# Designing a minibinder for a hookworm Tim10/DDP zinc finger

The surface covered by the binder is a long, mostly helical face of a Tim10/DDP family zinc finger from Ancylostoma ceylanicum. It is largely nonpolar, with scattered charges. Two helices of a 91-residue minibinder lie across it.

Target sequence: MVYTMVNTIDRVEIMDQLSRCAMTCYDKLVQKFGPDASKYTETQMLQFNDSLDKCVAVCADDHIKLIPEIKKRFAKSL

Starting binder: DAEEEMEEAIEELEEELEELVEELGDELQAALMERILLPRSLRKAKVRKASPAQKQIPKLIVKKMKKRMKKKVKKEIKDLKKDVKKKLKKQ

This is the structural model for those sequences.
């Protein structure tokens, strides 16, 4: 029963959306800092990583809503 | 008896949600690693060998994201347990 409720979520679509969001974050930062990370200064690398982490966190926040949705479906099955 | 069965079902849900978070994290880590190794702006270049530091970046980001999502799972499960107990008391 629990396994079935988790599987009613379109996992492939969510994973695809999250992955595309994260790749977009990376591409935008490469446009800003340049395509060759080996040429980044230590400060540039720290800024790149911090910005990437923040951008990916926004992607995750947009998709974290699946957890309350699954809980709601479980509660209805009670 | 009924309360005990509901608690077991809720624990199973928690385990499945945590497993889902791990799967999402693994997919995200793979996507970031792929982007680092095969950047679109360098499509003519051969696949680059990522440095140890570059390979660590996706792991750190995903670890932080997984921790955050698992914290949300625990909060929602805690709320669900409270709601179920209230419902059983009213019946």
């Amino acid at each position: 029963m629990v396994y079935t409720m988790v599987n009613t979520i379109d996992r492939v679509e969510i994973m695809d959306q999250l992955s595309r969001c994260a790749m977009t974050c990376y591409d935008k930062l490469v446009q800003k800092f340049g395509p060759d990370a080996s040429k980044y200064t230590e400060t540039q690398m720290l800024q790149f990583n911090d910005s990437l982490d923040k951008c990916v966190a926004v992607c995750a926040d947009d998709h974290i809503k699946l957890i309350p949705e699954i809980k709601k479906r479980f509660a209805k099955s009670l | 008896d009924a309360e005990e069965e509901m608690e077991e079902a809720i624990e199973e849900l928690e385990e499945e949600l945590e497993e889902l978070v791990e799967e999402l994290g693994d997919e995200l880590q793979a996507a970031l690693m792929e982007r680092i190794l095969l950047p679109r702006s360098l499509r003519k270049a051969k696949v680059r060998k990522a440095s140890p530091a570059q390979k660590q970046i996706p792991k750190l980001i995903v670890k932080k994201m997984k921790k955050r999502m698992k914290k949300k799972v625990k909060k929602e499960i805690k709320d669900l347990k409270k709601d179920v107990k209230k419902k059983l008391k009213k019946q």

The binder's first helix touches target Phe74, Met15 and Tyr26, while its second runs past target Asp53, Ile67 and Lys71. Every structure and binding effect described here is predicted by computation, not measured.

Each trial makes two substitutions in the binder and is compared with the reference, the best design so far.

## Trial 1

Problem: What happens on changing Glu23 to Arg in the first helix and Lys64 to Asn in the second?

Solution: Predicted binding is unchanged. Position 23 trades its salt bridge with target Arg11 for a nearby like charge, and Asn64 replaces a salt bridge to target Asp53 with a hydrogen bond. Neither ion pair seems essential. The starting design remains the reference.

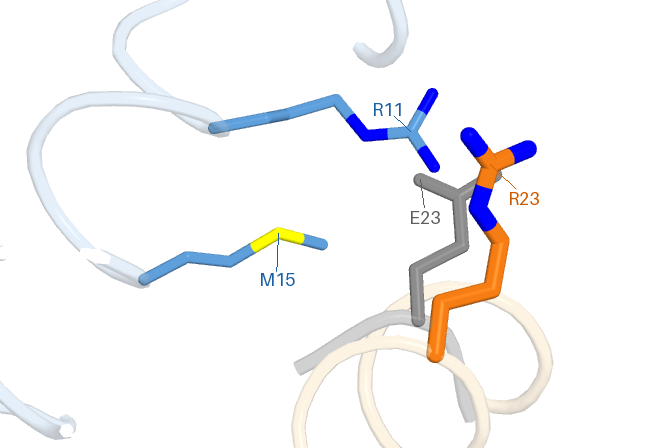
Glu23 to Arg near target Arg11 and Met15, with the old side chain gray, the new one orange and target residues blue. These views use one predicted model apiece and draw its polar contacts as dashes; a bond that most other predictions lack is treated as absent in the text.

## Trial 2

Problem: What about Glu27 to Arg with Lys64 to Arg, one in each helix?

Solution: The pair is predicted to be neutral and is not kept. Arg27 rests on target Met15 as glutamate does, presumably through its carbon chain, and Arg64 preserves the salt bridge to target Asp53.

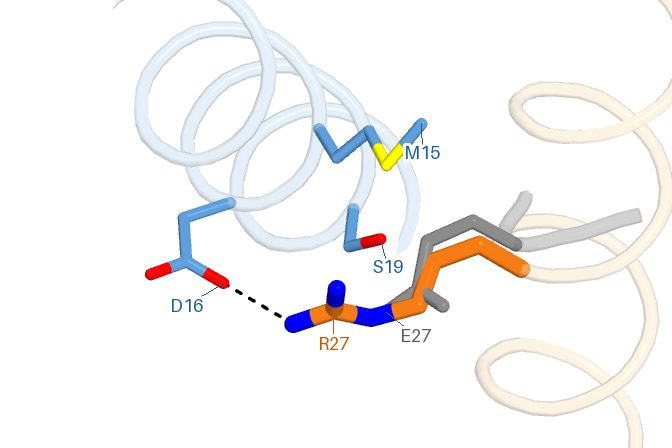
Glu27 to Arg beside target Met15, Asp16 and Ser19.

## Trial 3

Problem: How does the second helix respond to Ile61 to Glu and Arg68 to Lys?

Solution: Predicted binding is improved, and this design becomes the reference. Lys68 retains the salt bridge to target Asp61 and adds packing against target Ile64. The binder's Glu61 gives up isoleucine's contacts with target Leu52 and Val56 and brings a like charge near target Asp53, which hardly explains a gain. New first-helix contacts with target Ser19, Met23 and His63 may contribute.

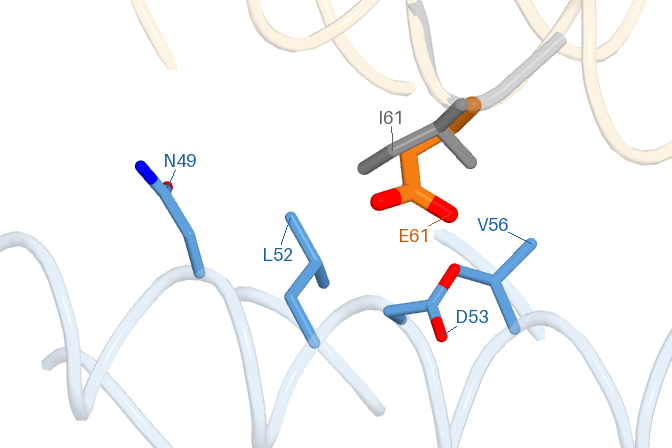
Ile61 to Glu among target Asn49, Leu52, Asp53 and Val56.

## Trial 4

Problem: Near the two ends of the binder, what do Ile10 to Leu and Leu80 to Phe do?

Solution: This is a poorer predicted binder, so it is dropped. Both new residues still touch target Phe74, but the pose shifts and binder Leu24 loses target Leu18 and His63. Shape may matter here as much as hydrophobicity.

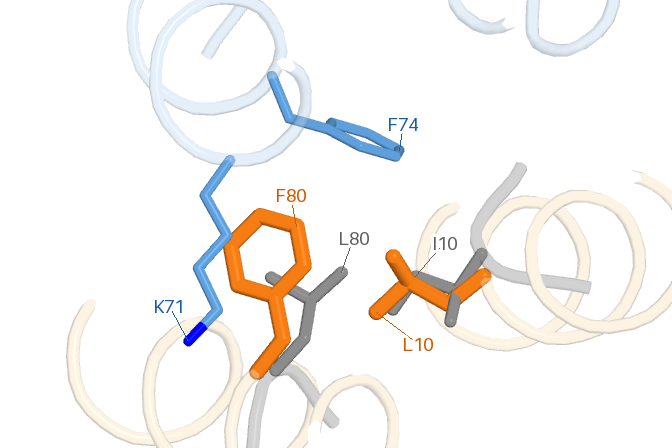
Leu80 to Phe and Ile10 to Leu near target Lys71 and Phe74, with the old binder overlaid on the new pose.

## Trial 5

Problem: What follows from Ala9 to Tyr and Leu32 to Met, both in the first helix?

Solution: The pair is predicted to be strongly deleterious and is discarded. In the reference, Ala9 lies against target Phe74 and Leu32 against target Ala22. Tyrosine may be too bulky for alanine's place, but the variant has no reliable modelled pose in which to check.

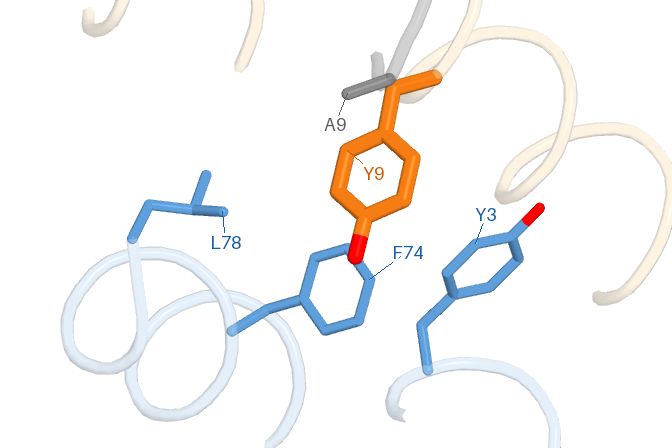
Ala9 to Tyr near target Tyr3, Phe74 and Leu78.

## Trial 6

Problem: What is the effect of Leu20 to Phe in the first helix with Lys72 to Ile in the second?

Solution: The substitutions are predicted to stabilize the complex, and both enter the reference. Leu20 only grazes the target, whereas the larger Phe20 settles against target Ile14 and Met15, plausibly filling spare room. Ile72 keeps only target Ile67 of lysine's partners, a suitably nonpolar match. Their separate contributions are unknown.

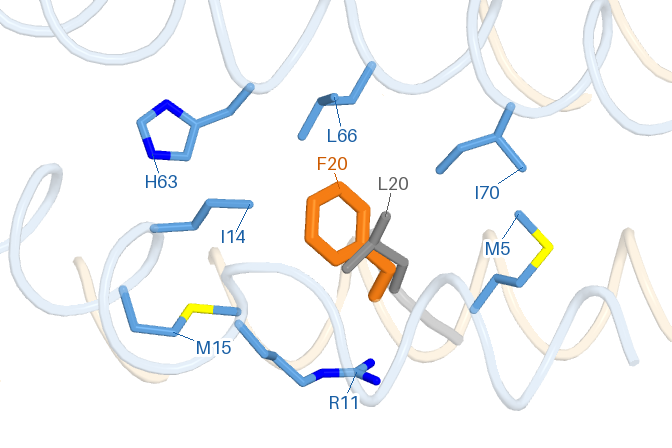
Leu20 to Phe among target residues including Ile14, Met15 and Ile70.

## Trial 7

Problem: Does it matter if we change Glu16 to Ala in the first helix and Lys68 back to Arg?

Solution: Predicted binding stays level, and the reference stands. Ala16 loses glutamate's hydrogen bond to the backbone of target Tyr3 and touches target Val6 instead. Arg68 only brushes target Ile64, against which lysine packs. Both original contacts appear dispensable.

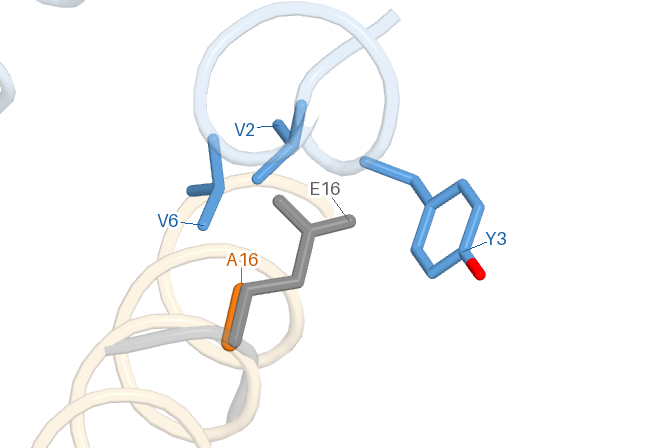
Glu16 to Ala near target Val2, Tyr3 and Val6.

## Trial 8

Problem: Within the second helix, what comes of Ile57 to Glu and Glu76 to Asp?

Solution: Predicted binding is sharply reduced, and neither is kept. No dependable pose emerges. In the reference, Ile57 packs against target Phe48, while Glu76 lies on target Pro68 and forms a salt bridge with target Lys71. A charge beside the aromatic ring, or an acid with shorter reach, could be responsible.

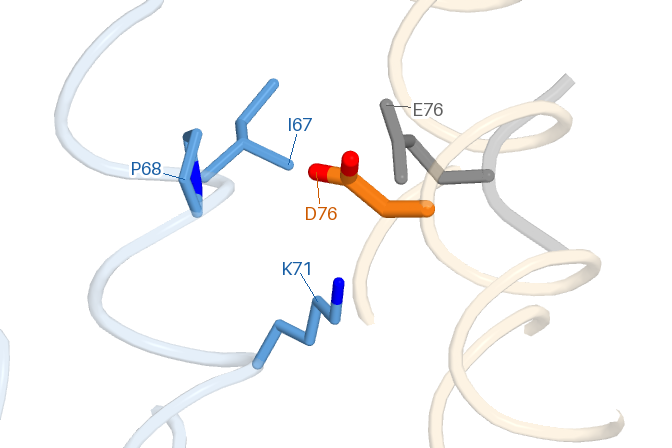
Glu76 to Asp near target Ile67, Pro68 and Lys71.

## Trial 9

Problem: How does the design fare with Leu32 to Ser and Leu60 to Ile, one per helix?

Solution: The pair is predicted to destabilize the complex and is set aside. Leu32 covers target Ala22 and Tyr26, but in the shifted pose the small, polar serine scarcely reaches the target. Position 60 exchanges packing on target Asn49 for a backbone hydrogen bond with target Asp53. Lost nonpolar contact is a plausible cause.

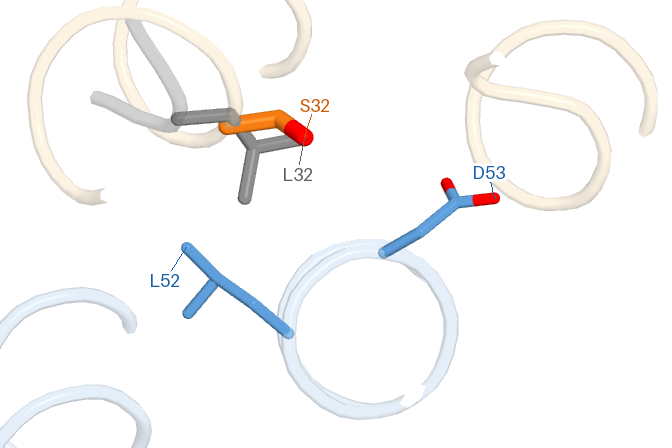
Leu32 to Ser near target Leu52 and Asp53, with the old binder overlaid on the new pose.

## Trial 10

Problem: What do Glu23 to Gln and Ile36 to Thr do in the first helix?

Solution: They are predicted to be neutral, leaving the reference in place. Gln23 hydrogen-bonds to target Arg11 instead of forming a salt bridge. The pose shifts, and position 36 moves from target Tyr26 to target Asn49. As in trial 1, position 23 seems not to need a negative charge.

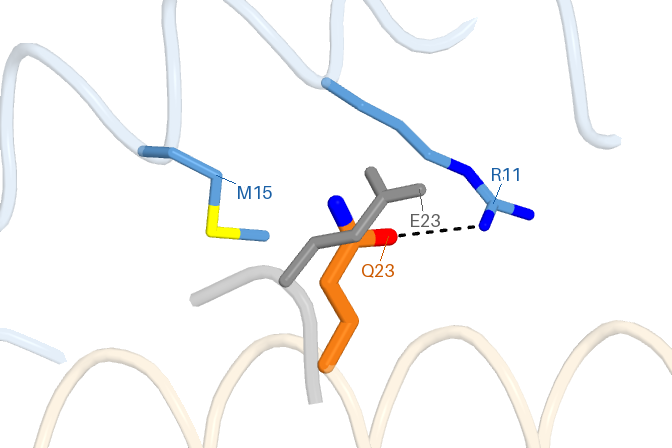
Glu23 to Gln beside target Arg11 and Met15.

## Trial 11

Problem: What happens with Leu32 to Asn in the first helix and Glu61 to Arg in the second?

Solution: The result is a much poorer predicted binder and is dropped. Arg61 turns a like-charge pairing with target Asp53 into a salt bridge, but no longer touches target Leu52 and Val56 as Glu61 does in the current reference. Asn32 leaves target Ala22 and Tyr26 as the pose shifts. The new ion pair apparently cannot repay the lost packing.

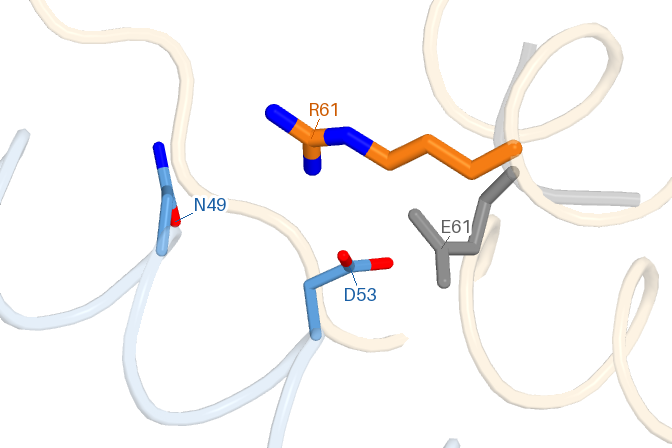
Glu61 to Arg near target Asn49 and Asp53, with the old binder overlaid on the new pose.

## Trial 12

Problem: What about Leu13 to Gln in the first helix together with Val73 to Ser in the second?

Solution: Predicted binding falls steeply, and the pair is discarded. The reference sets Leu13 against target Phe74 and Val73 against target Ile67. Polar groups probably suit these oily partners badly, although the variant's pose is too uncertain to show how.

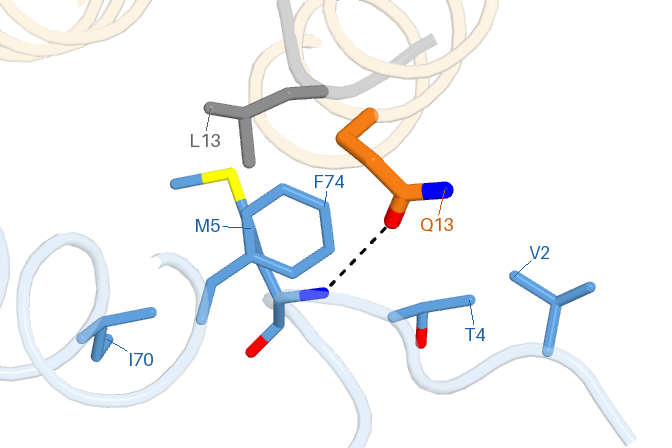
Leu13 to Gln near target Val2, Met5, Ile70 and Phe74.

## Trial 13

Problem: What results from removing an acid in each helix, with Glu27 to Ala and Glu61 to Gln?

Solution: Predicted binding is unchanged, so the reference stays. Ala27 still touches target Met15, though not target Ser19. Gln61 hydrogen-bonds to the backbone of target Asn49 and Asp53. Relieving the like-charge pairing brings no evident gain, suggesting that it costs little.

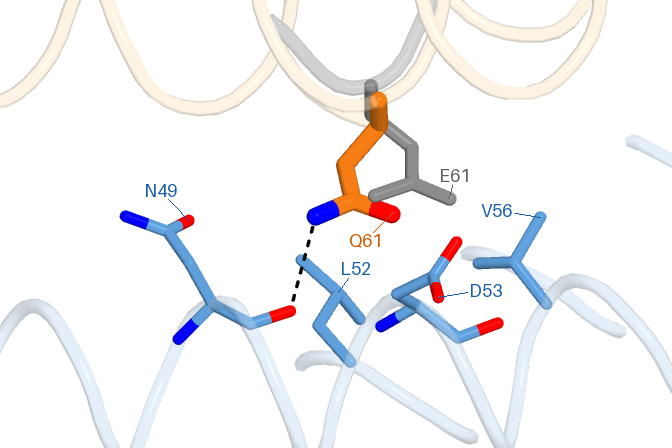
Glu61 to Gln among target Asn49, Leu52, Asp53 and Val56.

## Trial 14

Problem: What do Leu60 to Ser and Glu76 to Asp do to the second helix?

Solution: They are predicted to destabilize the complex greatly and are not kept. Ser60 loses leucine's contact with target Asn49 and finds no lasting replacement. Asp76 still touches target Lys71 but loses the salt bridge, which binder Asp79 takes up, and leaves target Pro68. With trial 8, this casts suspicion on Asp76, though it is never tested alone.

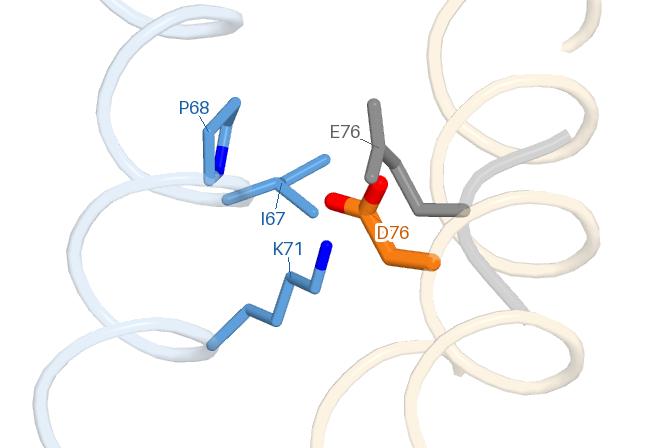
Glu76 to Asp beside target Ile67, Pro68 and Lys71.

## Trial 15

Problem: What is the effect of Leu28 to Met and Val73 to Leu, one in each helix?

Solution: The pair is predicted to be highly deleterious and is dropped. Met28 adds target Leu18 and Ala22 to leucine's contact with target Val56, and Leu73 stays on target Ile67. These contacts do not explain the decline. Binder Leu24 and Leu32 lose target His63 and Tyr26 respectively, so the longer side chains may disturb the fit elsewhere.

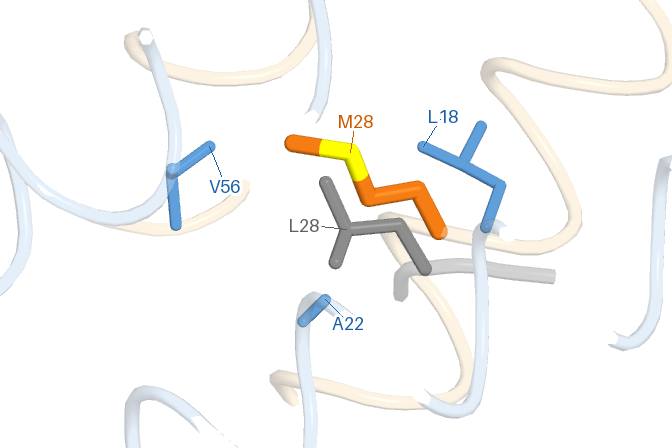
Leu28 to Met among target Leu18, Ala22 and Val56.

## Trial 16

Problem: How does the first helix take Glu16 to Asp and Arg35 to Asn?

Solution: Predicted binding is greatly reduced, and the reference stands. Asp16 moves from target Tyr3 to target Met5. Asn35 still touches target Met23 and Tyr26 but lacks arginine's salt bridge to target Asp27, and neighboring binder residues lose packing. Since position 16 tolerates alanine in trial 7, position 35 is the likelier cause.

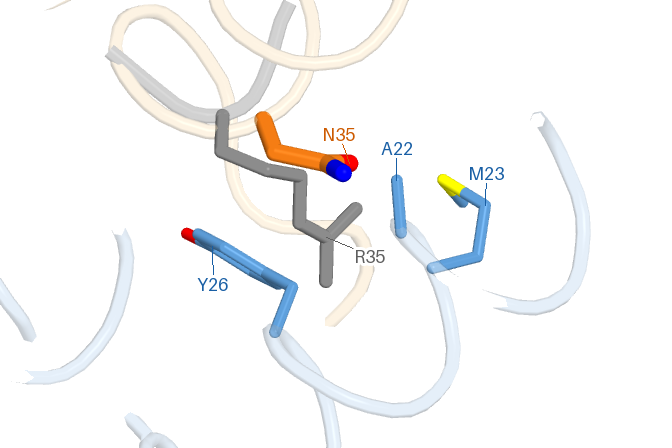
Arg35 to Asn near target Ala22, Met23 and Tyr26, with the old binder overlaid on the new pose.

## Trial 17

Problem: What happens to the same helix with Arg35 to Tyr and Ile36 to Ala?

Solution: The pair is predicted to be neutral and is not adopted. Although the pose shifts, Tyr35 covers target Met23 and Tyr26 and hydrogen-bonds to target Asp27, while Ala36 still touches target Tyr26. A broad side chain with a hydrogen-bond donor can apparently stand in for arginine.

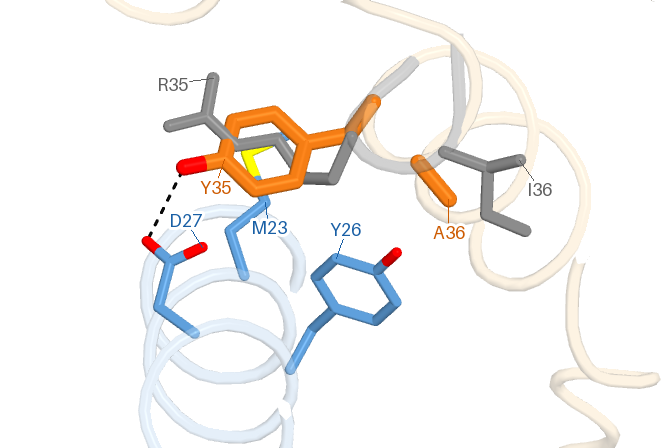
Arg35 to Tyr and Ile36 to Ala beside target Met23, Tyr26 and Asp27.

## Trial 18

Problem: What comes of Glu16 to Ala with Arg35 to Lys, again in the first helix?

Solution: This is a far poorer predicted binder and is discarded. Ala16 makes little contact, but it is tolerated in trial 7, which points toward Lys35. Lysine keeps arginine's partners, including the salt bridge to target Asp27, yet binder Leu32 and Glu34 lose target Tyr26 and Met23 respectively. The flat group shared by arginine and tyrosine may matter more than charge.

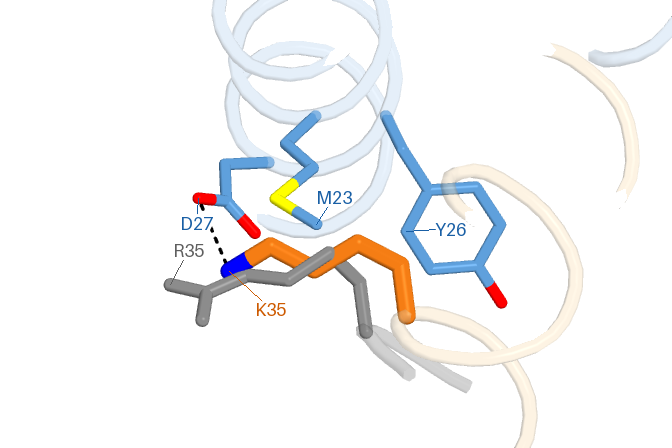
Arg35 to Lys beside target Met23, Tyr26 and Asp27.

## What the target wants

The best design comes from trial 6 and carries Leu20 to Phe, Ile61 to Glu, Arg68 to Lys and Lys72 to Ile. It is a far better predicted binder than the starting design, with a confidently modelled interface.

Final binder: DAEEEMEEAIEELEEELEEFVEELGDELQAALMERILLPRSLRKAKVRKASPAQKQIPKLEVKKMKKKMKKIVKKEIKDLKKDVKKKLKKQ

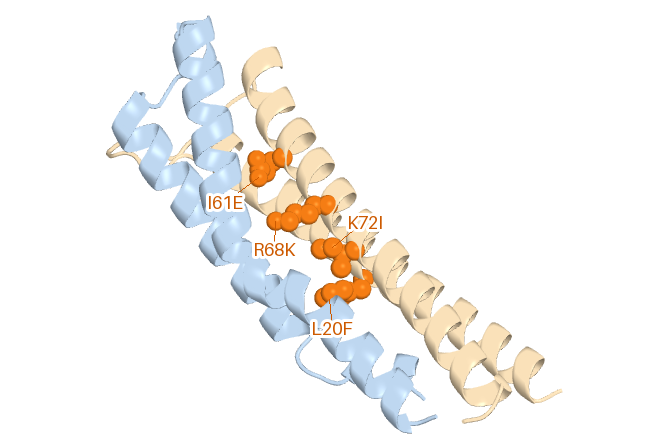
The final complex, with the target pale blue, the binder pale orange and side chains that differ from the start as orange spheres.

Because the substitutions come in pairs, advice on single positions is inference. The predictions favor closely fitted nonpolar side chains along both binder helices: Ala9, Ile10, Leu13 and Leu80 around target Phe74, Phe20 on target Ile14 and Met15, and Leu32 on target Ala22 and Tyr26. Likewise, they favor Leu28 on target Val56, Ile57 and Leu60 on target Phe48 and Asn49, and Ile72 and Val73 on target Ile67.

Among polar residues, they favor a long, flat hydrogen-bond donor, Arg or Tyr, at binder position 35, Glu at 76 to reach target Lys71, and Glu or Gln at 61. Binder positions 23, 27, 36, 64 and 68 look more forgiving.

The predictions disfavor polar replacements at binder positions 13, 32, 57, 60 and 73, extra bulk at 9, 73 and 80, and a shorter acid at 76. They give little reason to trade well-fitted packing for a new salt bridge.